A binder for this site on the HPA2-related acetyltransferase from Hahella has to cover a surface crowded with acidic side chains and interspersed with aromatic and aliphatic ones. Carboxylates are costly to strip of water unless they receive polar partners, while the nonpolar patches between them call for a close fit. The starting design, an 89-residue minibinder, meets this surface mainly with its first helix and the loop preceding it.

Target sequence: MSCTIRKAKKEDFPVLRMLWQFYEYHNSYYTHEDIDHNGLFDIDDDYILATLEEKEECEVYLIISDQSVAGFLTIEPVEIRGKELLELADLFILPKYRSRGIASYAIKNMIFKEDKAWHISIYQGDTLALAFWKRIFHKLPFRSVGEISPPEVAGFYEFVVEAIAL

Starting binder sequence: MDEEDKKKISRKRKRIVNNVIIGHAKYKYGASDEDAKKVAAILQELVNRGYSVELFLKNREELKEKLSKILTEEEAEDLLEDVYKALSQ

Backbone model:
């Protein structure tokens, strides 16, 4: 299995736009958002384009498995209890690539580069994501995992995790 | 926000709250797409400041005044009660 993670570029917009539509489809289970007359969720294409042009603080990465796009993730700076941290925010893997350790590899590759704290948020209605992250917290060698209670944003479970360089 | 209370909140968290509020306004109050987005934008100001019970209570009357321009006063009050319940979990 060959897995790489690379920063998305502006020419990746067509594939990323569709990955984000699939991601939003999953989110619609708990957001109840509607599609438009063309069958599309409002994912804010202009923001995604601006991010790909490095005009926003959010960074988008593609996850590549055996030369095929498997998913994407985002990271961005956030403020937690008065301190600036990075959040690994969005994480979406196409169904074909799930349960193969690809999400775990992506998290490890992005987070365990240096000794630093990260923020993780999980919408309380997203029980699958919660189960996934609880498994990740046990599986990967975080120095600490601390729940932020109350959360900075109501409706979420929020965690600050301390990663070590591997 | 005259005291520089804004916080860096991830796009993920802002969008999910925004979309949940839009769906709530459309489902519960029959709001149009446009009006539901305006309702969500008003509450997004609170999210940008941390979305806490303390901030909510401090700003409740202002939020009600703004929401009542879009919803009925009864609907605005009902929405604010739902927000309070969510914050108080």
């Amino acid at each position: 299995m060959s897995c790489t993670i690379r920063k998305a570029k502006k020419e990746d917009f067509p594939v990323l736009r569709m990955l984000w539509q699939f991601y939003e489809y999953h989110n619609s289970y708990y957001t109840h958002e509607d599609i438009d007359h063309n069958g599309l969720f409002d994912i804010d294409d202009d923001y995604i384009l601006a991010t790909l042009e490095e005009k926003e603080e959010c960074e988008v990465y593609l996850i590549i498995s055996d030369q095929s796009v498997a998913g994407f993730l985002t990271i961005e700076p956030v403020e937690i209890r008065g301190k600036e941290l990075l959040e690994l925010a969005d994480l979406f893997i196409l169904p074909k690539y799930r349960s193969r350790g690809i999400a775990s590899y992506a998290i490890k590759n992005m987070i365990f580069k240096e000794d630093k704290a990260w923020h993780i948020s999980i919408y309380q209605g997203d029980t699958l994501a919660l189960a996934f992250w609880k498994r990740i917290f046990h599986k990967l060698p975080f120095r600490s995992v601390g729940e932020i209670s109350p959360p900075e944003v109501a409706g979420f479970y929020e965690f600050v995790v301390e990663a070590i360089a591997l | 926000m005259d005291e520089e209370d804004k916080k860096k909140i991830s796009r993920k968290r802002k969008r999910i709250v925004n979309n949940v509020i839009i769906g709530h306004a459309k489902y519960k109050y029959g709001a149009s797409d446009e009006d539901a987005k305006k309702v969500a934008a008003i509450l997004q100001e609170l999210v940008n400041r941390g979305y806490s019970v303390e901030l909510f209570l401090k700003n409740r009357e202002e939020l009600k005044e703004k929401l009542s321009k879009i919803l009925t006063e009864e609907e605005a009050e009902d929405l604010l009660e739902d927000v309070y319940k969510a914050l108080s979990q």

Every structure and effect described here is predicted, and none comes from a binding measurement. Each step makes substitutions in the best binder so far, called the template.

## Step 1: V17->M, K26->Y

For the V17->M, K26->Y variant, binding to the target probably deteriorates. Both positions lie in the first helix. Methionine keeps valine's contact with target F156 and also reaches Y123, but tyrosine gives up lysine's salt bridge to target D34 and finds no stable partner. Binder N19 also loses its hydrogen bond to target E24. Either substitution could be responsible, and the template stays.

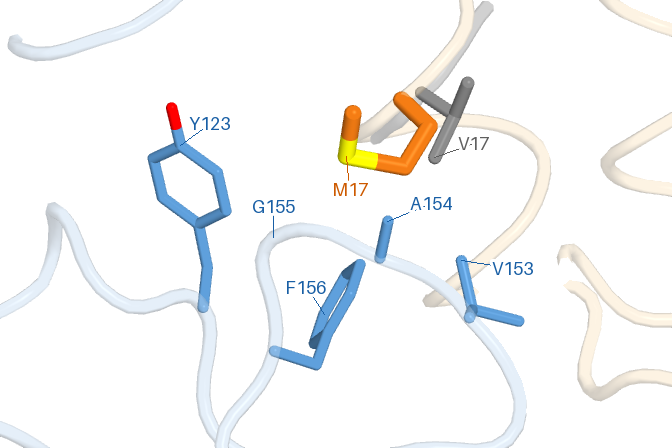
V17->M near target Y123 and F156, with the old side chain in gray, the new one in orange and target residues in blue. Dashes in these pictures mark polar contacts in a single prediction; the discussion ignores those that don't recur across predictions.

## Step 2: K8->R, S10->D, R11->K, A86->M

The variant with K8->R, S10->D, R11->K and A86->M is predicted to perform far worse than the template. It cannot be placed reliably on the target, so only the old contacts can guide us. The swaps at 8 and 11 conserve charge, and A86 only grazes the target. Binder S10, however, hydrogen-bonds to target E87 and lies against E76, making an aspartate there a plausible source of repulsion.

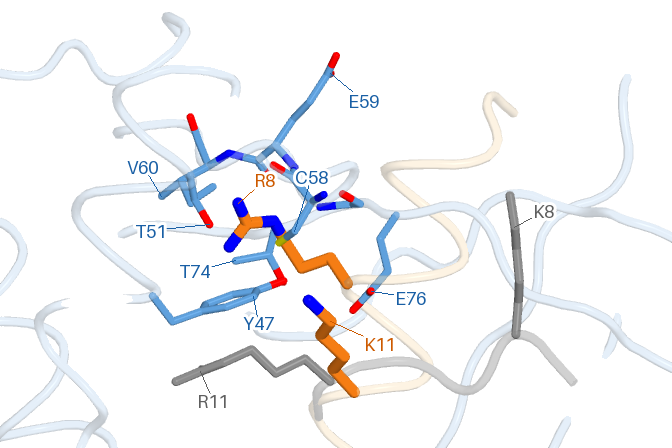
K8->R and R11->K, overlaid on the earlier design's pose, with target Y47, E59 and E76.

## Step 3: R13->W, I16->Q

When R13->W and I16->Q enter the template, predicted binding declines steeply. No trustworthy pose emerges. In the template's first helix, R13 forms salt bridges with target E87 and E158, while I16 rests on target Y30, Y123 and F156. The pair removes a positive charge from between acids and puts a polar amide among aromatic rings, and either could be costly.

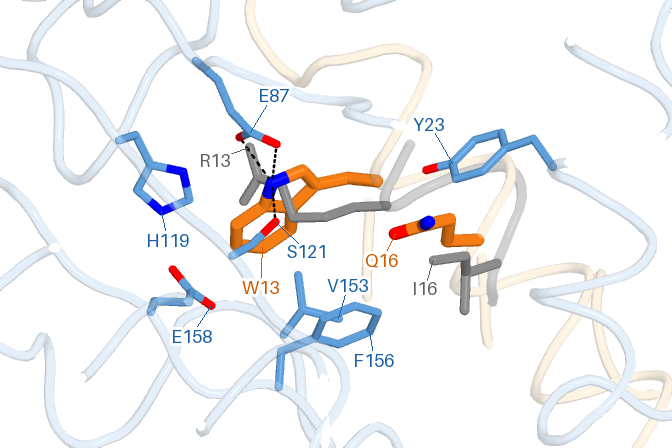
R13->W and I16->Q with target E87, H119, F156 and E158.

## Step 4: R11->G, G23->S

With R11->G and G23->S, predicted affinity rises relative to the template. At the start of the first helix, glycine gives up arginine's contacts with target I43 and Y47 but keeps the backbone hydrogen bond to E76. Farther along, serine replaces a glycine that only brushed target T31, and hydrogen-bonds to the backbone of T31, H32 and E33.

Binder R15 also changes partners, leaving target E24 and D42 for a salt bridge with D90 and packing against W20. The gain may come from the serine, this rearrangement or both. The two substitutions are carried forward.

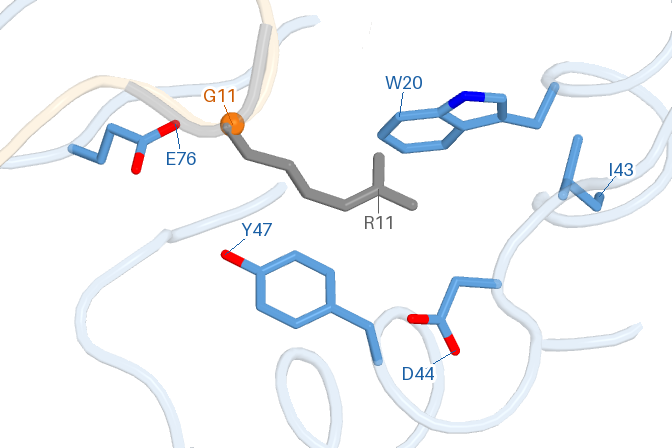
R11->G with target W20, I43, Y47 and E76.

## Step 5: K8->Y, S23->R

In silico, K8->Y with S23->R should greatly lower affinity. Tyrosine preserves the loop's packing on target P77 and V78 and its backbone bond to E79, but loses lysine's salt bridges to E57 and E84. Arginine trades serine's hydrogen bonds for bonding to the backbone of target Y30. Polar anchoring thus appears to suffer at both ends of the interface, and the variant is dropped.

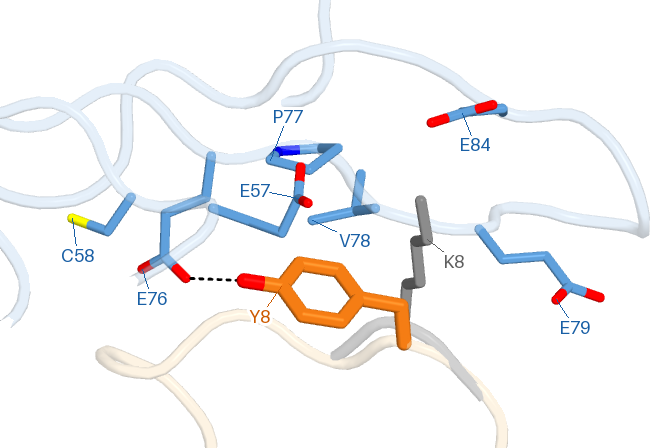
K8->Y with target E57, P77, V78, E79 and E84.

## Step 6: S10->K, R13->Q, V20->N, G50->K

For the variant carrying S10->K, R13->Q, V20->N and G50->K, binding probably deteriorates severely. Its position on the target is uncertain. Glutamine cannot reproduce R13's salt bridges, and asparagine is a polar replacement for a valine that sits on target T31 and Y123. The added lysines evidently do not compensate, which suggests that the placement of charge matters more than its total.

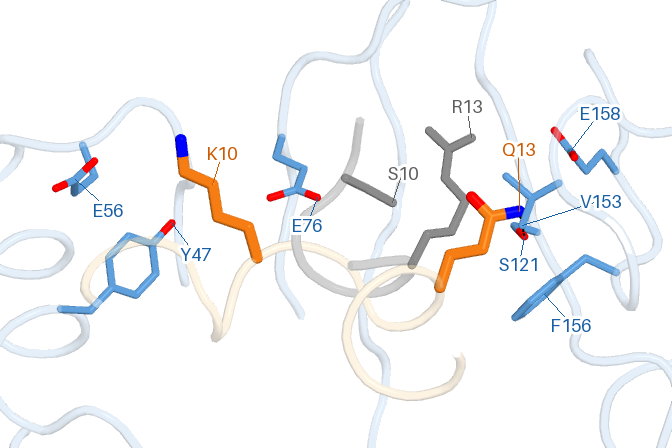
R13->Q and S10->K with target E76, S121, F156 and E158.

## Step 7: R13->F, I16->P

The R13->F, I16->P variant is predicted to perform far worse than the template. Again there is no dependable pose. Phenylalanine offers no charge to target E87 and E158. Proline, lacking a backbone NH, may distort the first helix just where it meets target Y123 and F156.

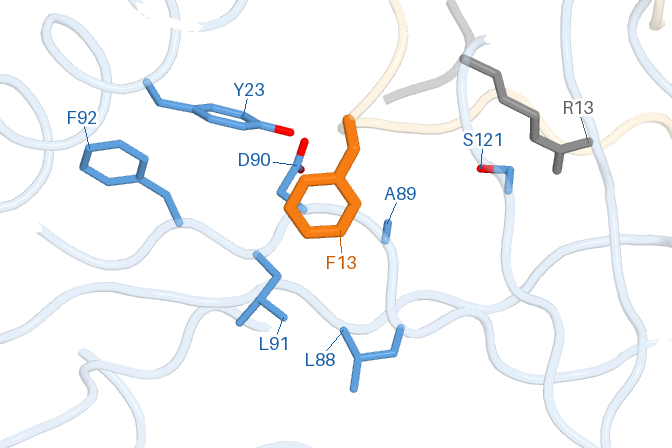
R13->F, overlaid on the earlier design's pose, with target Y23, A89, D90 and S121.

## Step 8: Y51->F, V53->K, E75->Q, L87->V

When Y51->F, V53->K, E75->Q and L87->V enter the template, predicted binding improves. In its binder loop, F51 keeps tyrosine's packing on target V153 and A154, and its backbone now hydrogen-bonds to the backbone of E152 and A154. V87, in the fourth helix, touches target A154 as leucine did.

Positions 53 and 75 make no lasting target contact, although both changes make the binder more positive, which may suit an acidic partner. Closer pairing of the loops is another reasonable explanation, but no substitution is tested alone. All four are carried forward.

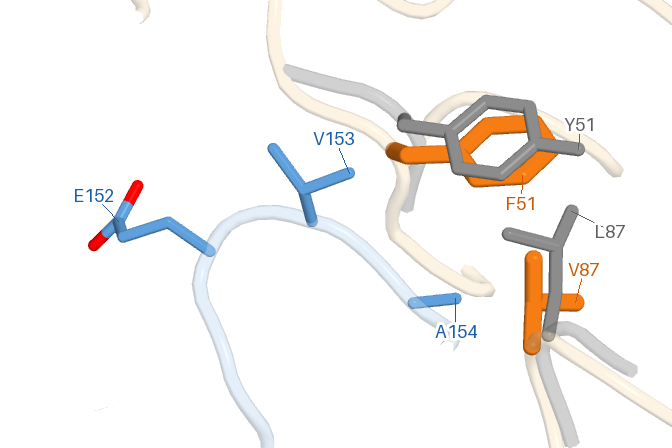
Y51->F and L87->V with target E152, V153 and A154.

## Step 9: V20->K, F51->I

With V20->K and F51->I, predicted affinity falls relative to the template. Lysine retains valine's packing and adds hydrogen bonds to target Y123 and the backbone of Y30. Isoleucine, however, merely skims target E152, losing both the packing and the backbone bonds of F51. That loss may outweigh the new bonds, though partly burying a lysine could also carry a cost.

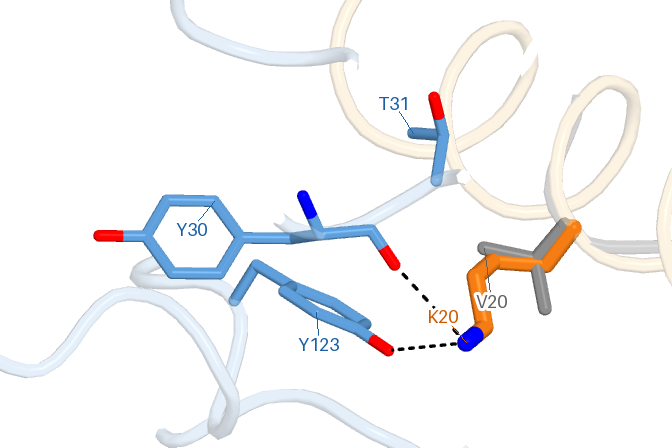
V20->K with target Y30, T31 and Y123.

## Step 10: R13->E, R15->Q

In silico, R13->E with R15->Q should lower affinity substantially. Glutamate still lies against target S121, V153 and F156, but now confronts E87 and E158 with their own charge. Glutamine at 15 leaves target W20 and D90 for the backbone of D42. Since the packing at 13 survives, the lost salt bridges and new repulsion are the likely causes.

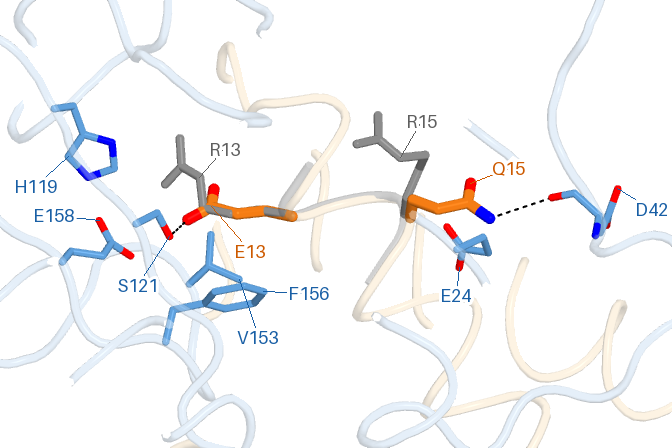
R13->E and R15->Q with target D42, S121, F156 and E158.

## Step 11: G11->N, I16->F, V17->F, V20->A

For the variant with G11->N, I16->F, V17->F and V20->A, binding probably weakens. Asparagine reaches target Y47, and F16 trades target Y30 for Y23 and N27. Meanwhile F17 loses valine's contact with target F156, and alanine no longer reaches T31. Larger rings seem to redistribute this helix face's packing without improving its fit.

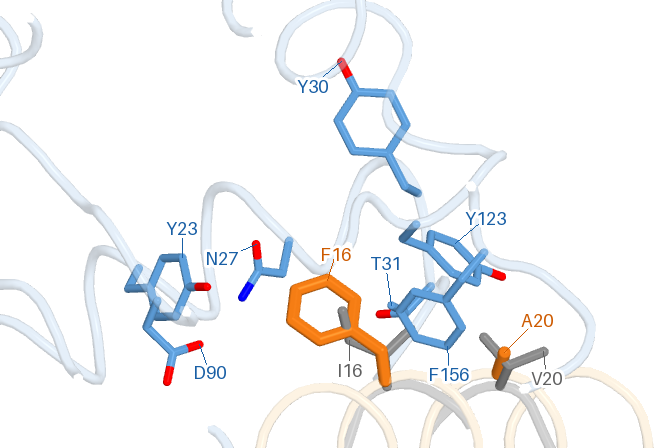
I16->F and V20->A with target Y23, N27, T31, Y123 and F156.

## Step 12: I9->L, G11->R, V20->Y, S52->N

The I9->L, G11->R, V20->Y, S52->N variant is predicted to perform worse than the template. Leucine keeps the contact with target V153, and position 52 had little contact to lose. Arginine regains target I43 and Y47, while binder R15 leaves target W20 and pairs again with E24. This partly reverses step 4, hinting that an arginine at 11 steers R15.

Packing also thins along the helix: binder Y20 misses target Y123, I16 loses Y30, and V17 loses F156. Either effect could explain the decline.

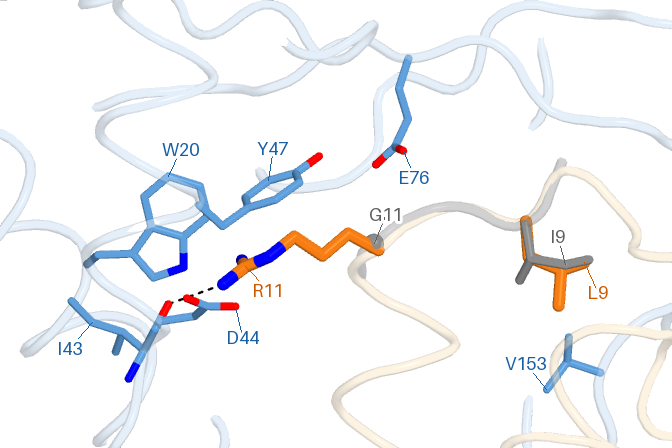
G11->R and I9->L with target W20, I43, Y47 and V153.

## Step 13: K26->E, Y27->F

When K26->E and Y27->F enter the template, predicted binding holds about steady. Near the end of the first helix, a salt bridge to target D34 becomes a like-charge encounter, and tyrosine's hydrogen bond to D34 disappears. Water may screen charges at this edge of the site. The result also suggests that the lost salt bridge alone does not explain step 1. The template is retained.

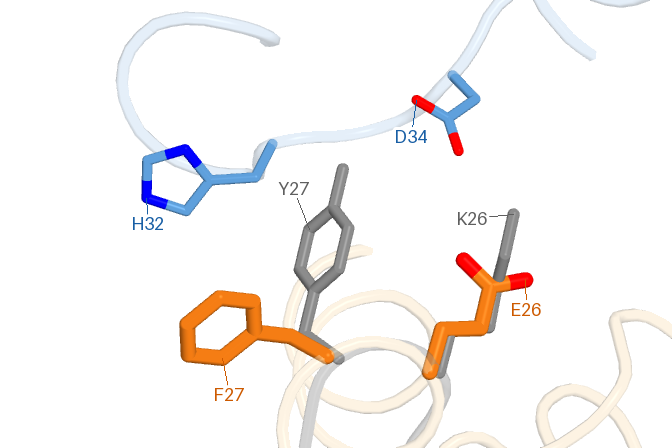
K26->E and Y27->F with target H32 and D34.

## Step 14: K12->D, V87->L

With K12->D and V87->L, predicted affinity falls far below the template's. No reliable pose is found. Binder K12 normally hydrogen-bonds to the backbone of target A89 and S121, and aspartate is shorter and cannot donate to those carbonyls. Since earlier templates accommodate leucine at 87, K12->D is the stronger suspect.

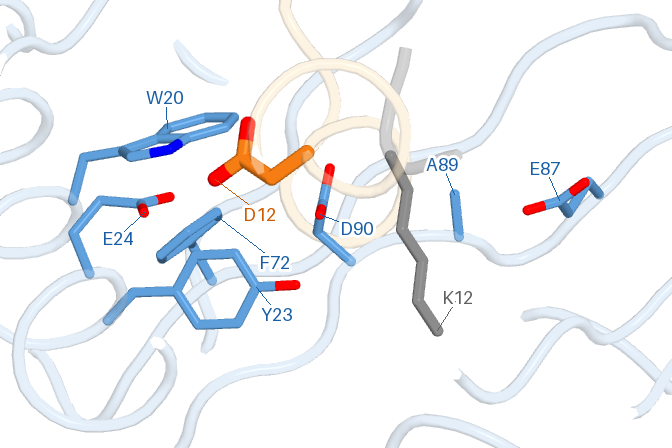
K12->D, overlaid on the earlier design's pose, with target E24, E87, A89 and D90.

## Step 15: S10->T, K12->D

In silico, S10->T with K12->D should sharply lower affinity. The binding geometry is again unresolved. Threonine retains the hydroxyl that serine offers target E87, so it is chemically the milder change. A second large loss involving K12->D strengthens the inference that this buried-looking position needs its lysine.

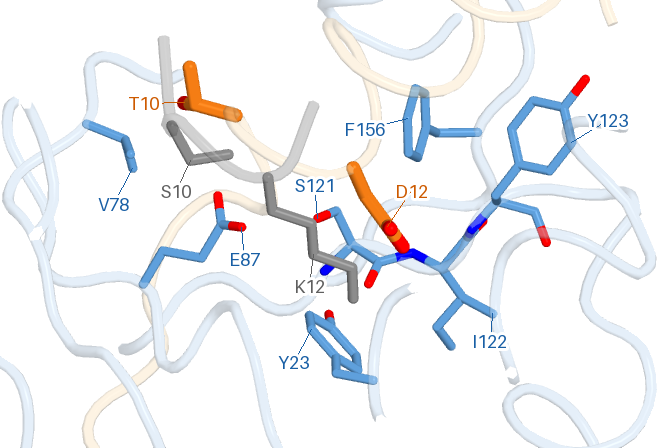
K12->D and S10->T, overlaid on the earlier design's pose, with target E87, S121 and Y123.

## Step 16: S10->D, S23->R

For the S10->D, S23->R variant, binding probably deteriorates greatly. It has no credible placement on the target. Aspartate would sit beside target E76 and E87, and arginine would replace a small hydroxyl fitted against the backbone of target T31 and H32. Each has appeared in an earlier large loss, but neither is isolated.

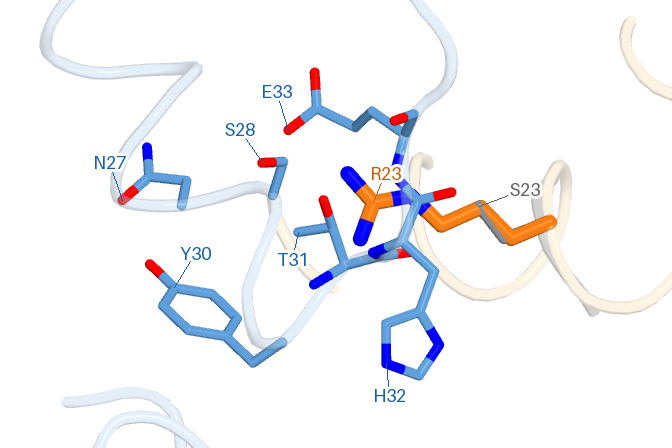
S23->R, overlaid on the earlier design's pose, with target Y30, T31, H32 and E33.

## Step 17: G50->F, F51->V

The G50->F, F51->V variant is predicted to perform worse than the template. The ring at 50 only grazes target E79. Valine at 51 loses the packing and backbone bonds to the target's E152 to A154 loop, and binder V87 loses A154 too. As in step 9, a beta-branched residue at 51 seems unable to hold the loops together.

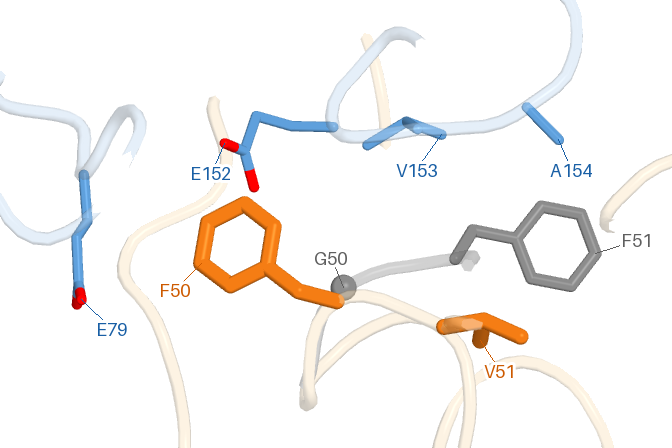
F51->V and G50->F with target E79, E152, V153 and A154.

## Step 18: K7->S, R15->K

When K7->S and R15->K enter the template, predicted binding declines. Serine loses the binder loop's salt bridge to target E152. Lysine at 15 keeps its charge yet leaves target W20 and D90 for the backbone of D42, as glutamine did. Arginine's broad, flat guanidinium may be what lets it engage both ring and acid.

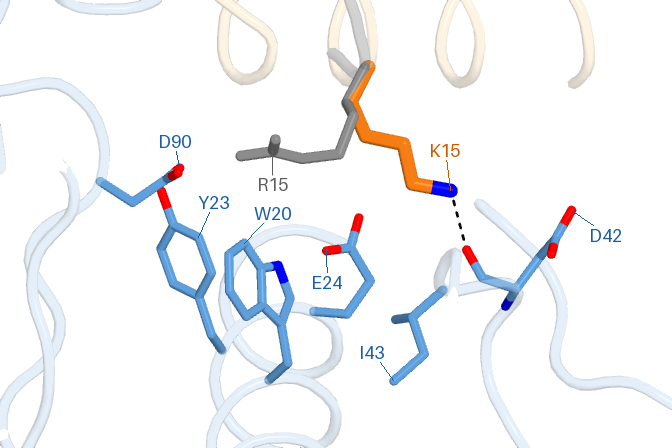
R15->K with target W20, D42 and D90.

## What the predictions favor

The best design overall is the template from step 8, carrying R11->G, G23->S, Y51->F, V53->K, E75->Q and L87->V. Its modelled interface is confident, and it is predicted to bind far better than the starting design.

Final binder sequence: MDEEDKKKISGKRKRIVNNVIISHAKYKYGASDEDAKKVAAILQELVNRGFSKELFLKNREELKEKLSKILTEEQAEDLLEDVYKAVSQ

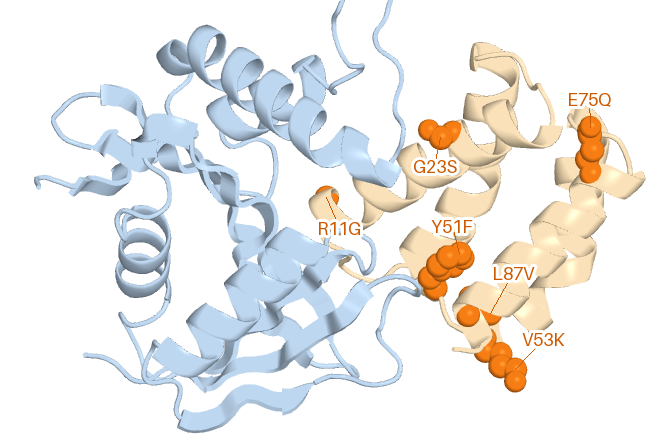
The final complex, with the target in pale blue, the binder in pale orange and side chains that differ from the start as orange spheres.

Because substitutions came in groups, the preferences at single positions are inferences. The predictions most strongly favor precisely placed basic residues: binder R13 between target E87 and E158, and K12 donating to the backbone of A89 and S121. Binder R15 against target W20 and D90, K8 with E57 and E84, and K7 with E152 support this core.

Around it, they favor compact nonpolar side chains at binder 16, 17 and 20, facing target Y30, T31, Y123 and F156, and an aromatic ring at 51 against target V153 and A154. Serine suits binder 10 and 23, where a small hydroxyl finds nearby partners, and glycine appears sufficient at 11. Binder 26 and 27 look tolerant.

The predictions argue against acids at binder 10, 12 or 13, any loss of the charge at 13, polar residues or proline at 16, arginine at 23, and beta-branched residues at 51.